An acidic surface lying beside a stretch of nonpolar residues poses a double problem for a binder, which must pair with carboxylates that water already solvates well while fitting closely against the hydrocarbon next to them. The site studied here, on an Immunity 53 family protein from Xanthocytophaga, presented this problem to an antibody Fv. All structures were computer models, and all effects on binding were predicted from them rather than measured.

Target sequence: MNVLKWLEDWYANECNGDWEHGFGIKIETLDNPVWNVTIDLEETALEDVVIPYQYFEKQEGDFYGFKIENKQYNAFGDPSKLEFLLLNFQKIVEDTIRGPEM

Starting Fv: VH: EVKLVESGGGLVQPGGSLKLSCAASGISISSITLSWVRQTPEKRLEWVAYIYYNSDDTYYPDTVKGRFTISRDNAKNSLYLQMSSLRSEDTAMYYCARVKFVRRGRLLLIVWGAGTTVTVSS VL: DIQMTQSPSSLSASLGGKVTITCKASQDISKYLAWYQHKPGKGPRLLIQYTSKLSPDIPSRFTGSGSGRDYSFSISNLEPEDIAIYYCLQYNSRYTFGGGTQLEIK

Here is the predicted structure of the unmutated complex.
């Protein structure tokens, strides 16, 4: 249930001898300060998903934003948001793979 | 390198039971969706079961629903197919396979084992 | 359930030649069509997904095309190792395999 373990499993599942040589995950900090998460979505379940930019601020210093465009998840948040940005990605993935009846 | 090795096939009488195993290496089965597919003596391929990587969601075609149960043991990195109420038409080579979620959440069979033979005969 | 009709059921061709196998779906499968190669004693091998996308390490002499309900798979410059049974699979909704095509090389 740990989102880091989930992300490891997601990444391992996407690796097929080819994908991992051109695509991946980037987690970094920027000087705002913020966490910045970039995840490539080519050839994944999310390849065709488009989510316009969304920004949320609960109170000063408590914020995040994200989008999916150009086959990439881009998310940022205040210094306390890394786990949340990953949980947000996890939810989008799980909604996509559970959406249609098989 | 993902590798899947099936075992547990054999000869069984109609109405009997058999449990197939699939040992995985090169990946944790907790992170992937897995499937059983069979090849009949007529060389037709038929999907039999799959299990989502979260282990609570299982799916079956009507031909086996209620008789077959797919499951996994993450500690042993192994997938299972419990078959019961076996019929002669269940005679087949059974393959375990890795499934990947692809475009728009579809499931694609990307890696297969070499199979194990089940023969249901009196 | 989506039905898949694969043709022909068997064929024979010369080394260096070209063969084409077709699959027809009972309804639109939106290019969610894959091709597999199956040799005795081994598991099936994924050659092509999403109608025309080759798997890694699959030579470009394997090609796929189609849309809607009608799909084709071709092997050019046939080699002895191409002797196998070839299957299509629709994966738009659950799974339906075509009936298979046995390829022989004379």
């Amino acid at each position: 249930m740990n989102v880091l373990k989930w992300l490891e499993d997601w990444y391992a599942n996407e690796c097929n001898g080819d994908w991992e040589h051109g695509f991946g995950i980037k987690i970094e900090t920027l000087d705002n300060p913020v966490w910045n998460v970039t995840i490539d979505l080519e050839e994944t379940a999310l390849e065709d998903v488009v989510i316009p930019y969304q920004y949320f601020e609960k109170q000063e210093g408590d914020f995040y934003g994200f989008k999916i465009e150009n086959k990439q998840y881009n998310a940022f948040g205040d210094p306390s948001k890394l786990e949340f940005l990953l949980l947000n990605f996890q939810k989008i993935v799980e909604d996509t793979i559970r959406g249609p009846e098989m | 390198e993902v590798k899947l090795v099936e075992s547990g096939g054999g000869l069984v009488q109609p109405g009997g039971s058999l449990k197939l195993s699939c040992a995985a290496s090169g990946i944790s089965i907790s992170s992937i969706t897995l499937s059983w597919v069979r090849q009949t003596p007529e060389k037709r391929l038929e999907w039999v079961a799959y299990i989502y990587y979260n282990s609570d969601d299982t799916y079956y075609p009507d031909t086996v629903k209620g008789r077959f149960t797919i499951s996994r043991d993450n500690a042993k990195n192994s997938l299972y197919l419990q078959m019961s109420s076996l019929r002669s038409e269940d005679t087949a080579m059974y393959y375990c396979a890795r499934v990947k979620f692809v475009r728009r959440g579809r499931l694609l069979l990307i890696v297969w084992g070499a199979g194990t033979t089940v023969t249901v005969s009196s | 359930d989506i039905q898949m009709t694969q043709s022909p059921s068997s064929l024979s061709a010369s080394l260096g030649g070209k063969v084409t196998i077709t699959c027809k779906a009972s309804q639109d499968i939106s290019k969610y069509l894959a091709w597999y190669q199956h040799k005795p004693g081994k598991g099936p091998r994924l050659l092509i997904q999403y109608t025309s996308k080759l798997s890694p390490d699959i030579p470009s002499r394997f090609t796929g095309s189609g849309s809607g309900r009608d799909y084709s798979f071709s092997i050019s410059n046939l080699e002895p190792e191409d002797i196998a049974i070839y299957y299509c699979l629709q994966y738009n909704s659950r799974y339906t395999f075509g009936g298979g095509t046995q390829l022989e090389i004379k």

The prefixes H: and L: mark the binder's heavy and light chains, unprefixed residues belong to the target, and numbering is sequential along each chain. At the outset, CDR-H3 paired H:Lys100 with target Glu14, H:Arg103 with Glu47 and Asp48, and H:Arg104 with Asp48, while H:Phe101 rested against Ile97. Each step edited the best design so far, the incumbent.

In the first step, H:Tyr53→Leu + H:Val99→Ile + H:Arg104→Ser yielded a binder predicted to grip the target less firmly than the starting design. H:Leu53 reached target Ile97, and H:Ile99 lost the valine's faint contact with Asn13. H:Ser104 offered only a hydrogen bond to Asp48, where arginine had formed a salt bridge as well as a backbone bond to Ala45. The loss could not be assigned to one edit, and all were discarded.

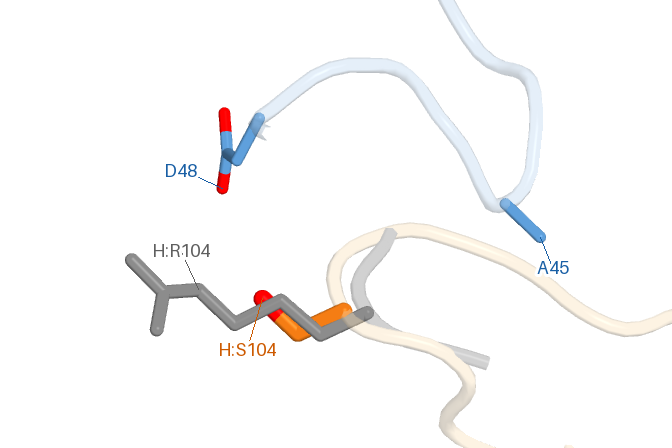
H:Arg104→Ser beside target Ala45 and Asp48, with the old side chain in gray, the new one in orange and target residues in blue. Throughout, dashed lines are the polar contacts of just the one model drawn; only those that persist from model to model count as bonds in the text.

The binder with H:Arg104→Gly was predicted to outbind the incumbent by a wide margin and replaced it. Glycine surrendered the Asp48 salt bridge and only grazed the target, but neighboring H:Gly105 gained a backbone hydrogen bond with target Arg98. H:Tyr50 and H:Tyr59 settled against Pro100, while packing on Met102 was lost. Glycine's conformational freedom probably let the loop seat itself in a way worth more than the ion pair.

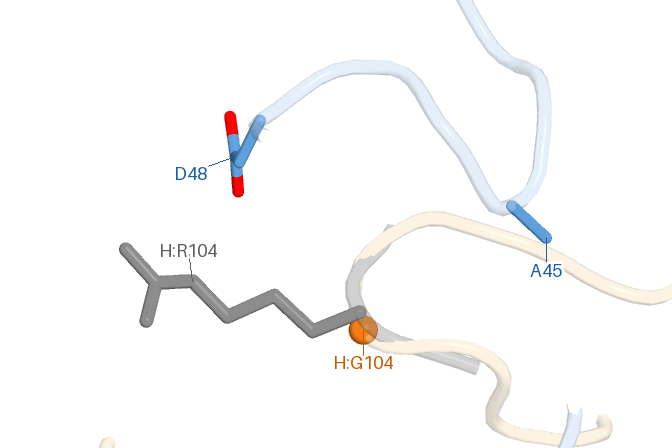
H:Arg104→Gly beside target Ala45 and Asp48.

H:Lys100→Glu was strongly unfavorable for modelled binding and was rejected. The lysine had lain against target Glu14, forming a salt bridge with it and a hydrogen bond to the backbone of Glu43. The variant could not be placed reliably, so its contacts were unknown, although repulsion between carboxylates was a likely cause.

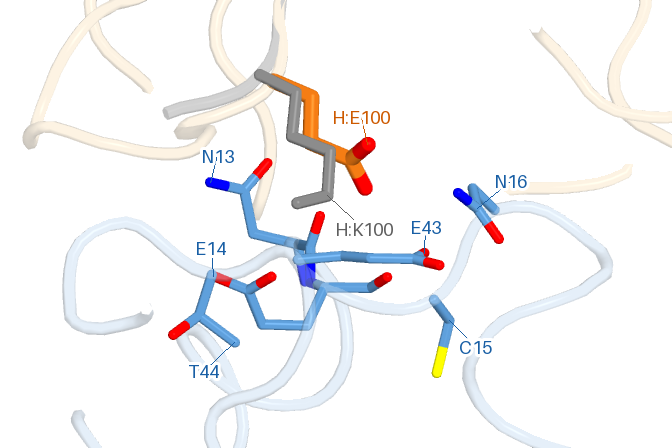
H:Lys100→Glu laid onto the earlier design's pose, near target Asn13, Glu14, Glu43 and Thr44.

The sequence containing H:Tyr59→Trp bound with essentially unchanged tightness in the prediction, and the incumbent stayed. This CDR-H2 position exchanged packing on target Pro100 for packing on Glu101, apparently an even trade.

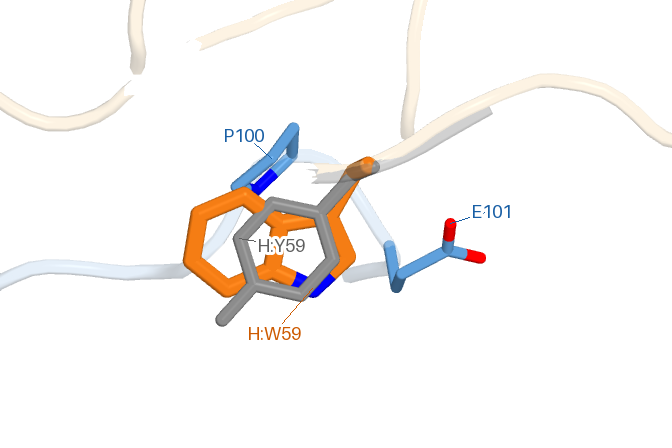
H:Tyr59→Trp with target Pro100 and Glu101.

Carrying H:Ser31→Val, the binder formed a computed interaction that roughly matched the incumbent's, so the edit was not adopted. The CDR-H1 serine had only brushed target Asp9, Ala12 and Asn13. Valine fitted against Asp9 and Ala12 on that helix, but the closer contact brought no evident benefit on its own.

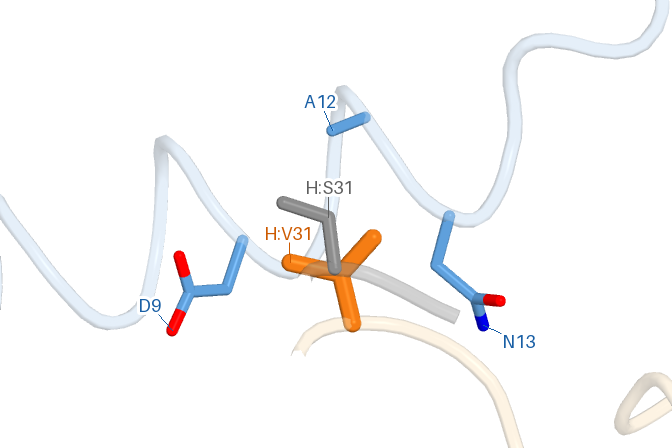
H:Ser31→Val with target Asp9, Ala12 and Asn13.

H:Ser31→Val + H:Asn54→Gln + H:Tyr59→Trp yielded a binder expected to grip more firmly, and it became the incumbent. H:Val31 again met target Asp9 and Ala12, now adding a hydrogen bond from its backbone to Asn13, and H:Trp59 covered both Pro100 and Glu101. H:Gln54 extended the asparagine's light contact with Met1 and Trp6 to Glu94, while H:Arg98 lost a bond to the Cys15 backbone. Because the valine and tryptophan had each been neutral alone, the gain could have come from the glutamine or from the combination.

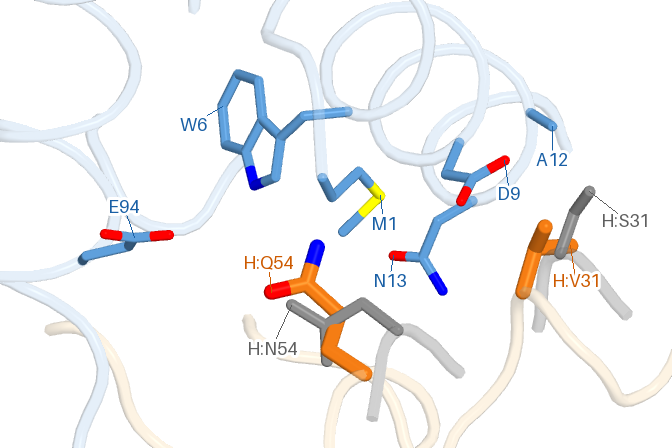
H:Ser31→Val and H:Asn54→Gln with target Met1, Trp6, Asp9, Ala12, Asn13 and Glu94.

The binder with H:Tyr53→Gly + H:Phe101→Leu fell far short of the incumbent in predicted affinity. Glycine removed the tyrosine's packing on target Asn13, and H:Val31 lost its hold on Ala12 and Asn13, although H:Arg98 gained a hydrogen bond to the latter. H:Leu101 kept the contact with Ile97 and added Ala45. Two aromatic rings had gone at once, and this step could not separate their contributions.

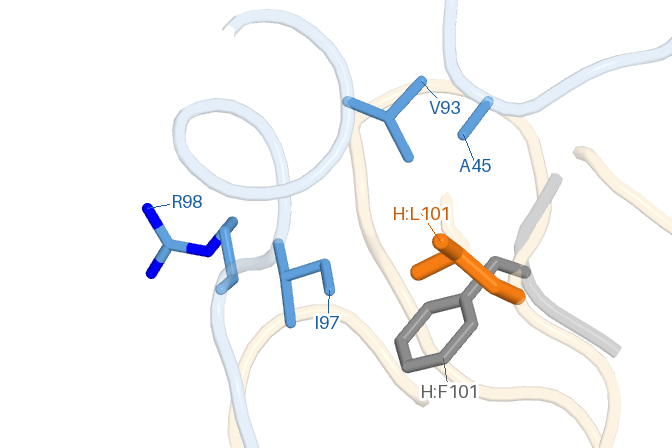
H:Phe101→Leu with target Ala45, Val93, Ile97 and Arg98.

H:Phe101→Leu alone was computed to be strongly unfavorable, so it needed no help from the glycine to cause a large loss. Leucine again lay against target Ala45 and Ile97, and H:Gly104 even gained a backbone bond with Ala45. These contacts did not explain the result. The broad, rigid phenyl ring may have fitted the surface at Ile97 better than a branched aliphatic chain could.

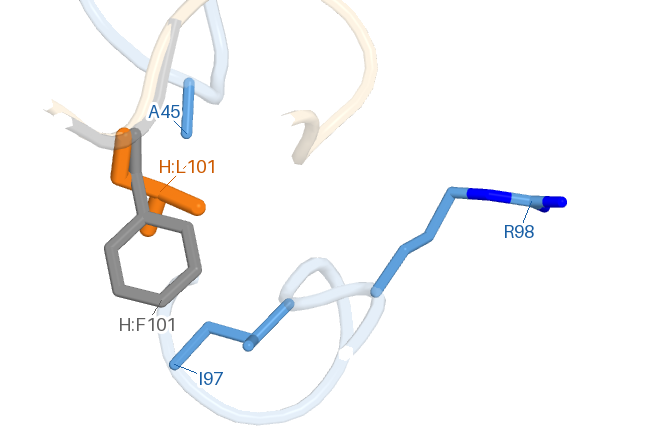
H:Phe101→Leu with target Ala45, Ile97 and Arg98.

The sequence containing H:Tyr53→Arg was predicted to bind more loosely and was set aside. Where the CDR-H2 tyrosine had rested on target Asn13, arginine merely skimmed Asp9, Trp10 and Asn13, and the bond from H:Val31 to Asn13 disappeared. A positive charge near Asp9, with no salt bridge formed, seemed a poor substitute for the ring.

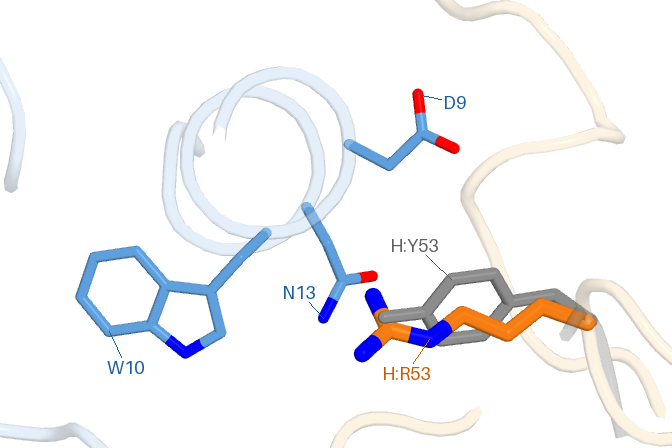
H:Tyr53→Arg with target Asp9, Trp10 and Asn13.

Carrying H:Tyr52→Phe + H:Phe101→Trp + H:Arg106→His, the binder formed a weaker modelled interaction than the incumbent did. H:Phe52 lost the tyrosine's marginal contact with target Ile97, while H:Trp101 still packed there. H:His106 stayed against target Arg98 and removed a close approach of like charges. Any benefit from that relief was apparently outweighed, perhaps by the bulk of the indole, though no edit was isolated.

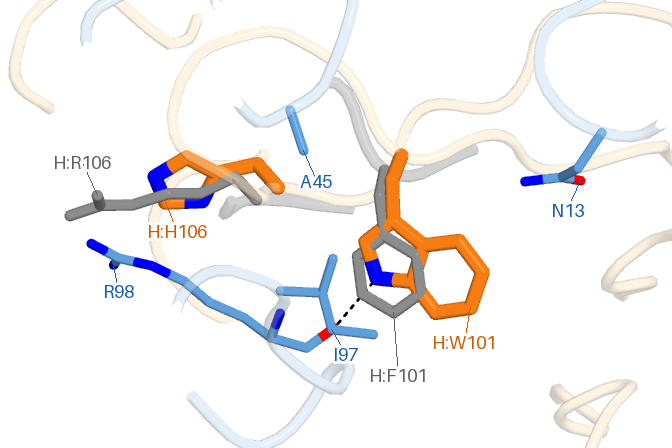
H:Phe101→Trp and H:Arg106→His with target Asn13, Ala45, Ile97 and Arg98.

H:Arg103→Tyr + L:Arg94→Leu yielded a binder predicted to grip far less firmly. Tyrosine hydrogen-bonded to target Asp48 but lacked the arginine's salt bridge there, its packing on Glu47 and its backbone bond with Thr44. In CDR-L3, leucine remained against Glu101 but lost a backbone bond with Met102. The salt bridge from L:Lys53 to Glu43 also vanished, as did the packing of H:Tyr53 on Asn13. Weaker charge pairing with the acidic loop was a plausible contributor.

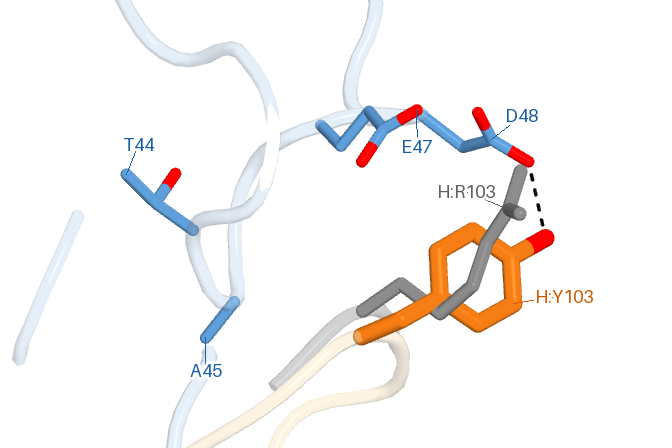
H:Arg103→Tyr with target Thr44, Ala45, Glu47 and Asp48.

The binder with H:Arg103→Thr + L:Asn92→Leu greatly underperformed the incumbent in the prediction. Threonine hydrogen-bonded to target Glu47 and touched Asp48, again without the salt bridge or the Thr44 bond, and L:Lys53 switched from Glu43 to Glu47. L:Leu92, like the asparagine before it, hardly met the target. This suggested that a neutral hydrogen bond could not replace the arginine's interactions, although the light-chain edit could not be cleared.

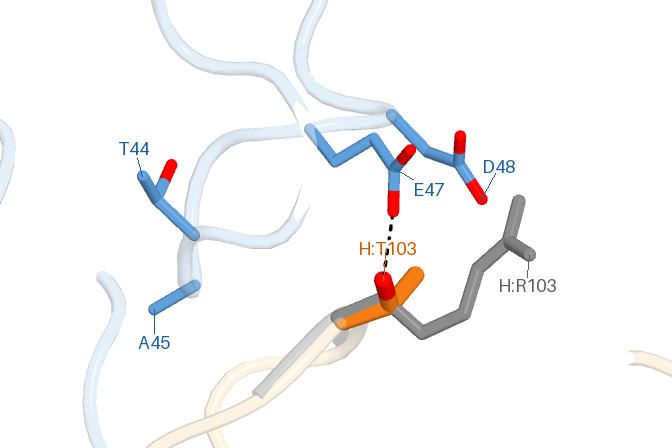
H:Arg103→Thr with target Thr44, Ala45, Glu47 and Asp48.

H:Tyr53→Arg + H:Gly105→Gln was highly unfavorable for computed binding. H:Arg53 packed on target Asn13 this time, yet H:Val31 again lost its bond there. Glutamine reached Thr96 and the Ala45 backbone, but the glycine's backbone bond with target Arg98 was gone, and H:Arg106 also left that residue. The loss exceeded that from H:Tyr53→Arg alone, implying that a side chain at H:105 disturbed the seating of the loop.

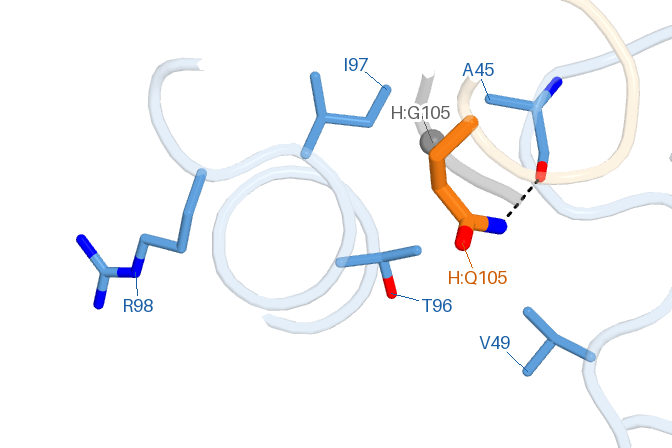
H:Gly105→Gln with target Ala45, Thr96, Ile97 and Arg98.

The sequence containing H:Tyr52→Asn + H:Gln54→Ile was expected to bind about as tightly as the incumbent, which was retained. H:Asn52 gave up a slight contact with target Ile97, while H:Ile54 grazed Met1, Trp6 and Glu94 as glutamine had, along with Ile97. L:Arg94 gained a hydrogen bond to the Glu101 backbone. Tolerance of such different chemistry suggested that both edited positions were peripheral.

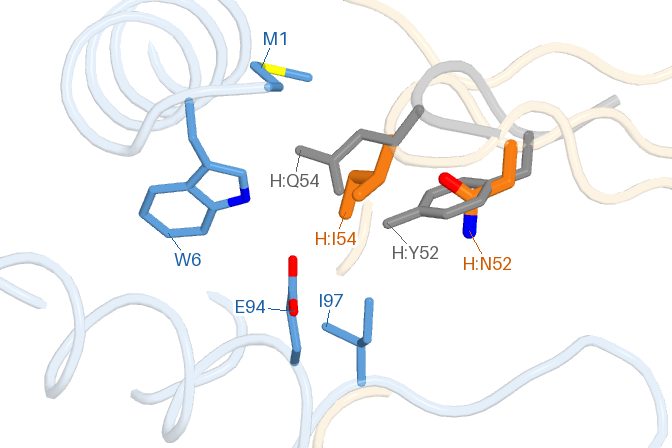
H:Gln54→Ile and H:Tyr52→Asn with target Met1, Trp6, Glu94 and Ile97.

Carrying H:Val99→Thr + L:Tyr95→Phe, the binder formed a stronger predicted interaction and became the incumbent. Neither position made a stable target contact before or after. Elsewhere, H:Phe101 extended its packing to target Arg98 and Gly99, and L:Arg94 bonded to the Pro100 backbone, while H:Leu107 left Pro100 and L:Ser93 lost a bond to Met102. The effect was presumably indirect, through the positioning of the loops, and neither edit could be credited alone.

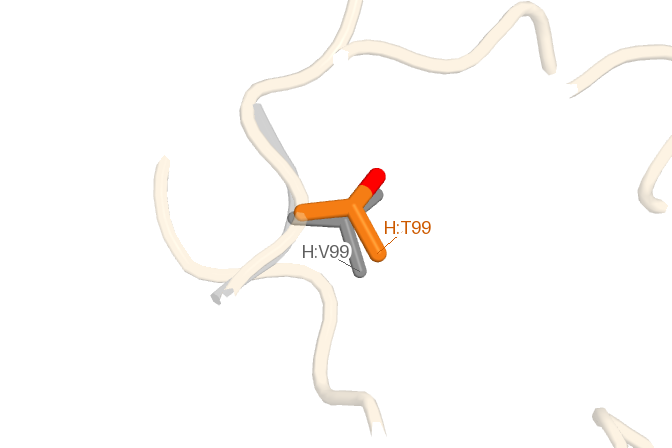
H:Val99→Thr, with no target residue near enough to be drawn.

H:Thr33→Leu + H:Arg103→Trp + H:Gly104→Ala yielded a binder with a far weaker computed grip. In the incumbent, H:Thr33 had brushed target Asn13, H:Arg103 had engaged Thr44, Glu47 and Asp48, and H:Gly104 had made only glancing contacts. No dependable model of the new complex emerged. Lost charge, added bulk and reduced backbone freedom were all possible causes.

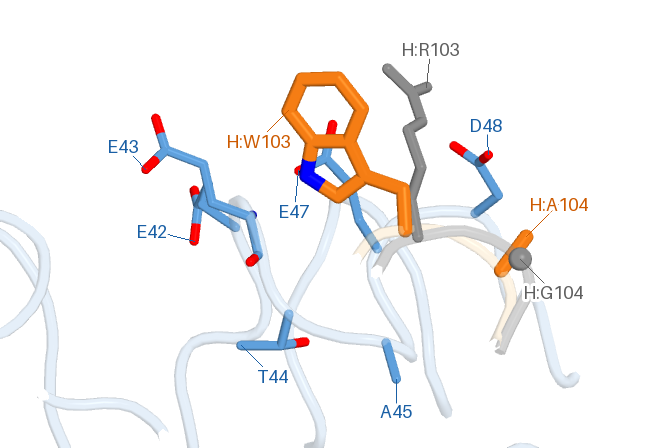
H:Arg103→Trp and H:Gly104→Ala with target Glu43, Thr44, Ala45, Glu47 and Asp48.

The binder with H:Arg98→Lys + H:Val102→Leu + H:Arg103→Ser was predicted to underperform the incumbent severely. Lysine lost the hydrogen bond to the target Asn13 backbone, and leucine, like valine, only skimmed the loop around Thr44. Serine replaced the Asp48 salt bridge with a hydrogen bond and let go of Thr44 and Glu47. The binder shifted, gaining contacts that included a salt bridge from L:Lys53 to Asp18, but loosening CDR-H3 at target Glu14, Ala45 and Arg98. This was consistent with an anchoring role for one or both arginines.

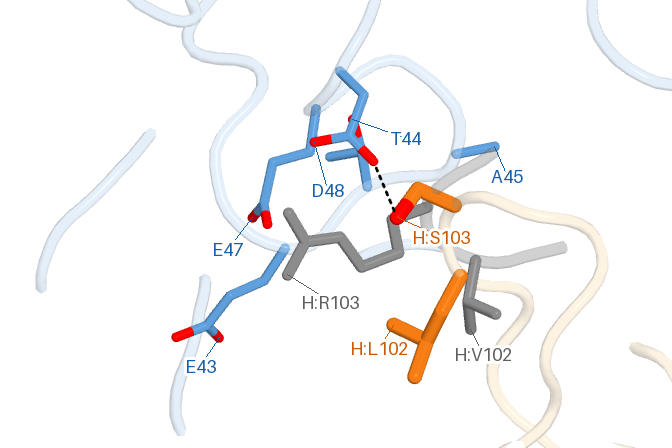
H:Arg103→Ser and H:Val102→Leu with target Glu43, Thr44, Ala45, Glu47 and Asp48.

The best design overall therefore carried H:Ser31→Val + H:Asn54→Gln + H:Tyr59→Trp + H:Val99→Thr + H:Arg104→Gly + L:Tyr95→Phe. Its interface was modelled with confidence, and its predicted binding was far better than that of the starting Fv.

Final Fv: VH: EVKLVESGGGLVQPGGSLKLSCAASGISISVITLSWVRQTPEKRLEWVAYIYYQSDDTWYPDTVKGRFTISRDNAKNSLYLQMSSLRSEDTAMYYCARTKFVRGGRLLLIVWGAGTTVTVSS VL: DIQMTQSPSSLSASLGGKVTITCKASQDISKYLAWYQHKPGKGPRLLIQYTSKLSPDIPSRFTGSGSGRDYSFSISNLEPEDIAIYYCLQYNSRFTFGGGTQLEIK

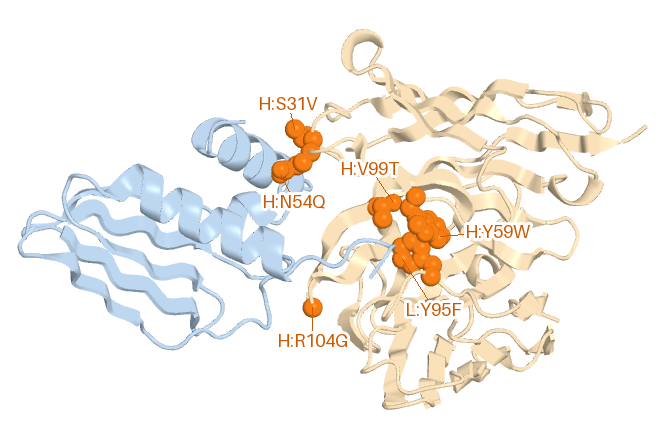
The final complex, with the target in pale blue, the binder in pale orange and side chains that differ from the start as orange spheres.

Taken together, the predictions favored a CDR-H3 that combined well-placed positive charge with a flexible tip. Lysine suited H:100, opposite target Glu14, and arginine suited H:103, opposite Glu47 and Asp48. Every replacement of H:Arg103 accompanied a large loss, though always alongside other edits. Glycine was preferred at H:104 even at the price of a salt bridge, and apparently also at H:105, whose backbone bonded to target Ala45 and Arg98.

The predictions also favored phenylalanine at H:101 against target Ile97, and tyrosine at H:53 against Asn13. Valine at H:31 on the helix and tryptophan at H:59 over Pro100 and Glu101 helped only as a set with H:Gln54, while H:Thr99 and L:Phe95 helped as a pair without steady target contact. H:52 and H:54 appeared to leave room for variation. The changes to avoid were an acid at H:100, a neutral residue at H:103, a long side chain on the glycine tip, and removal of the ring at H:53 or H:101, even when the replacement made new contacts.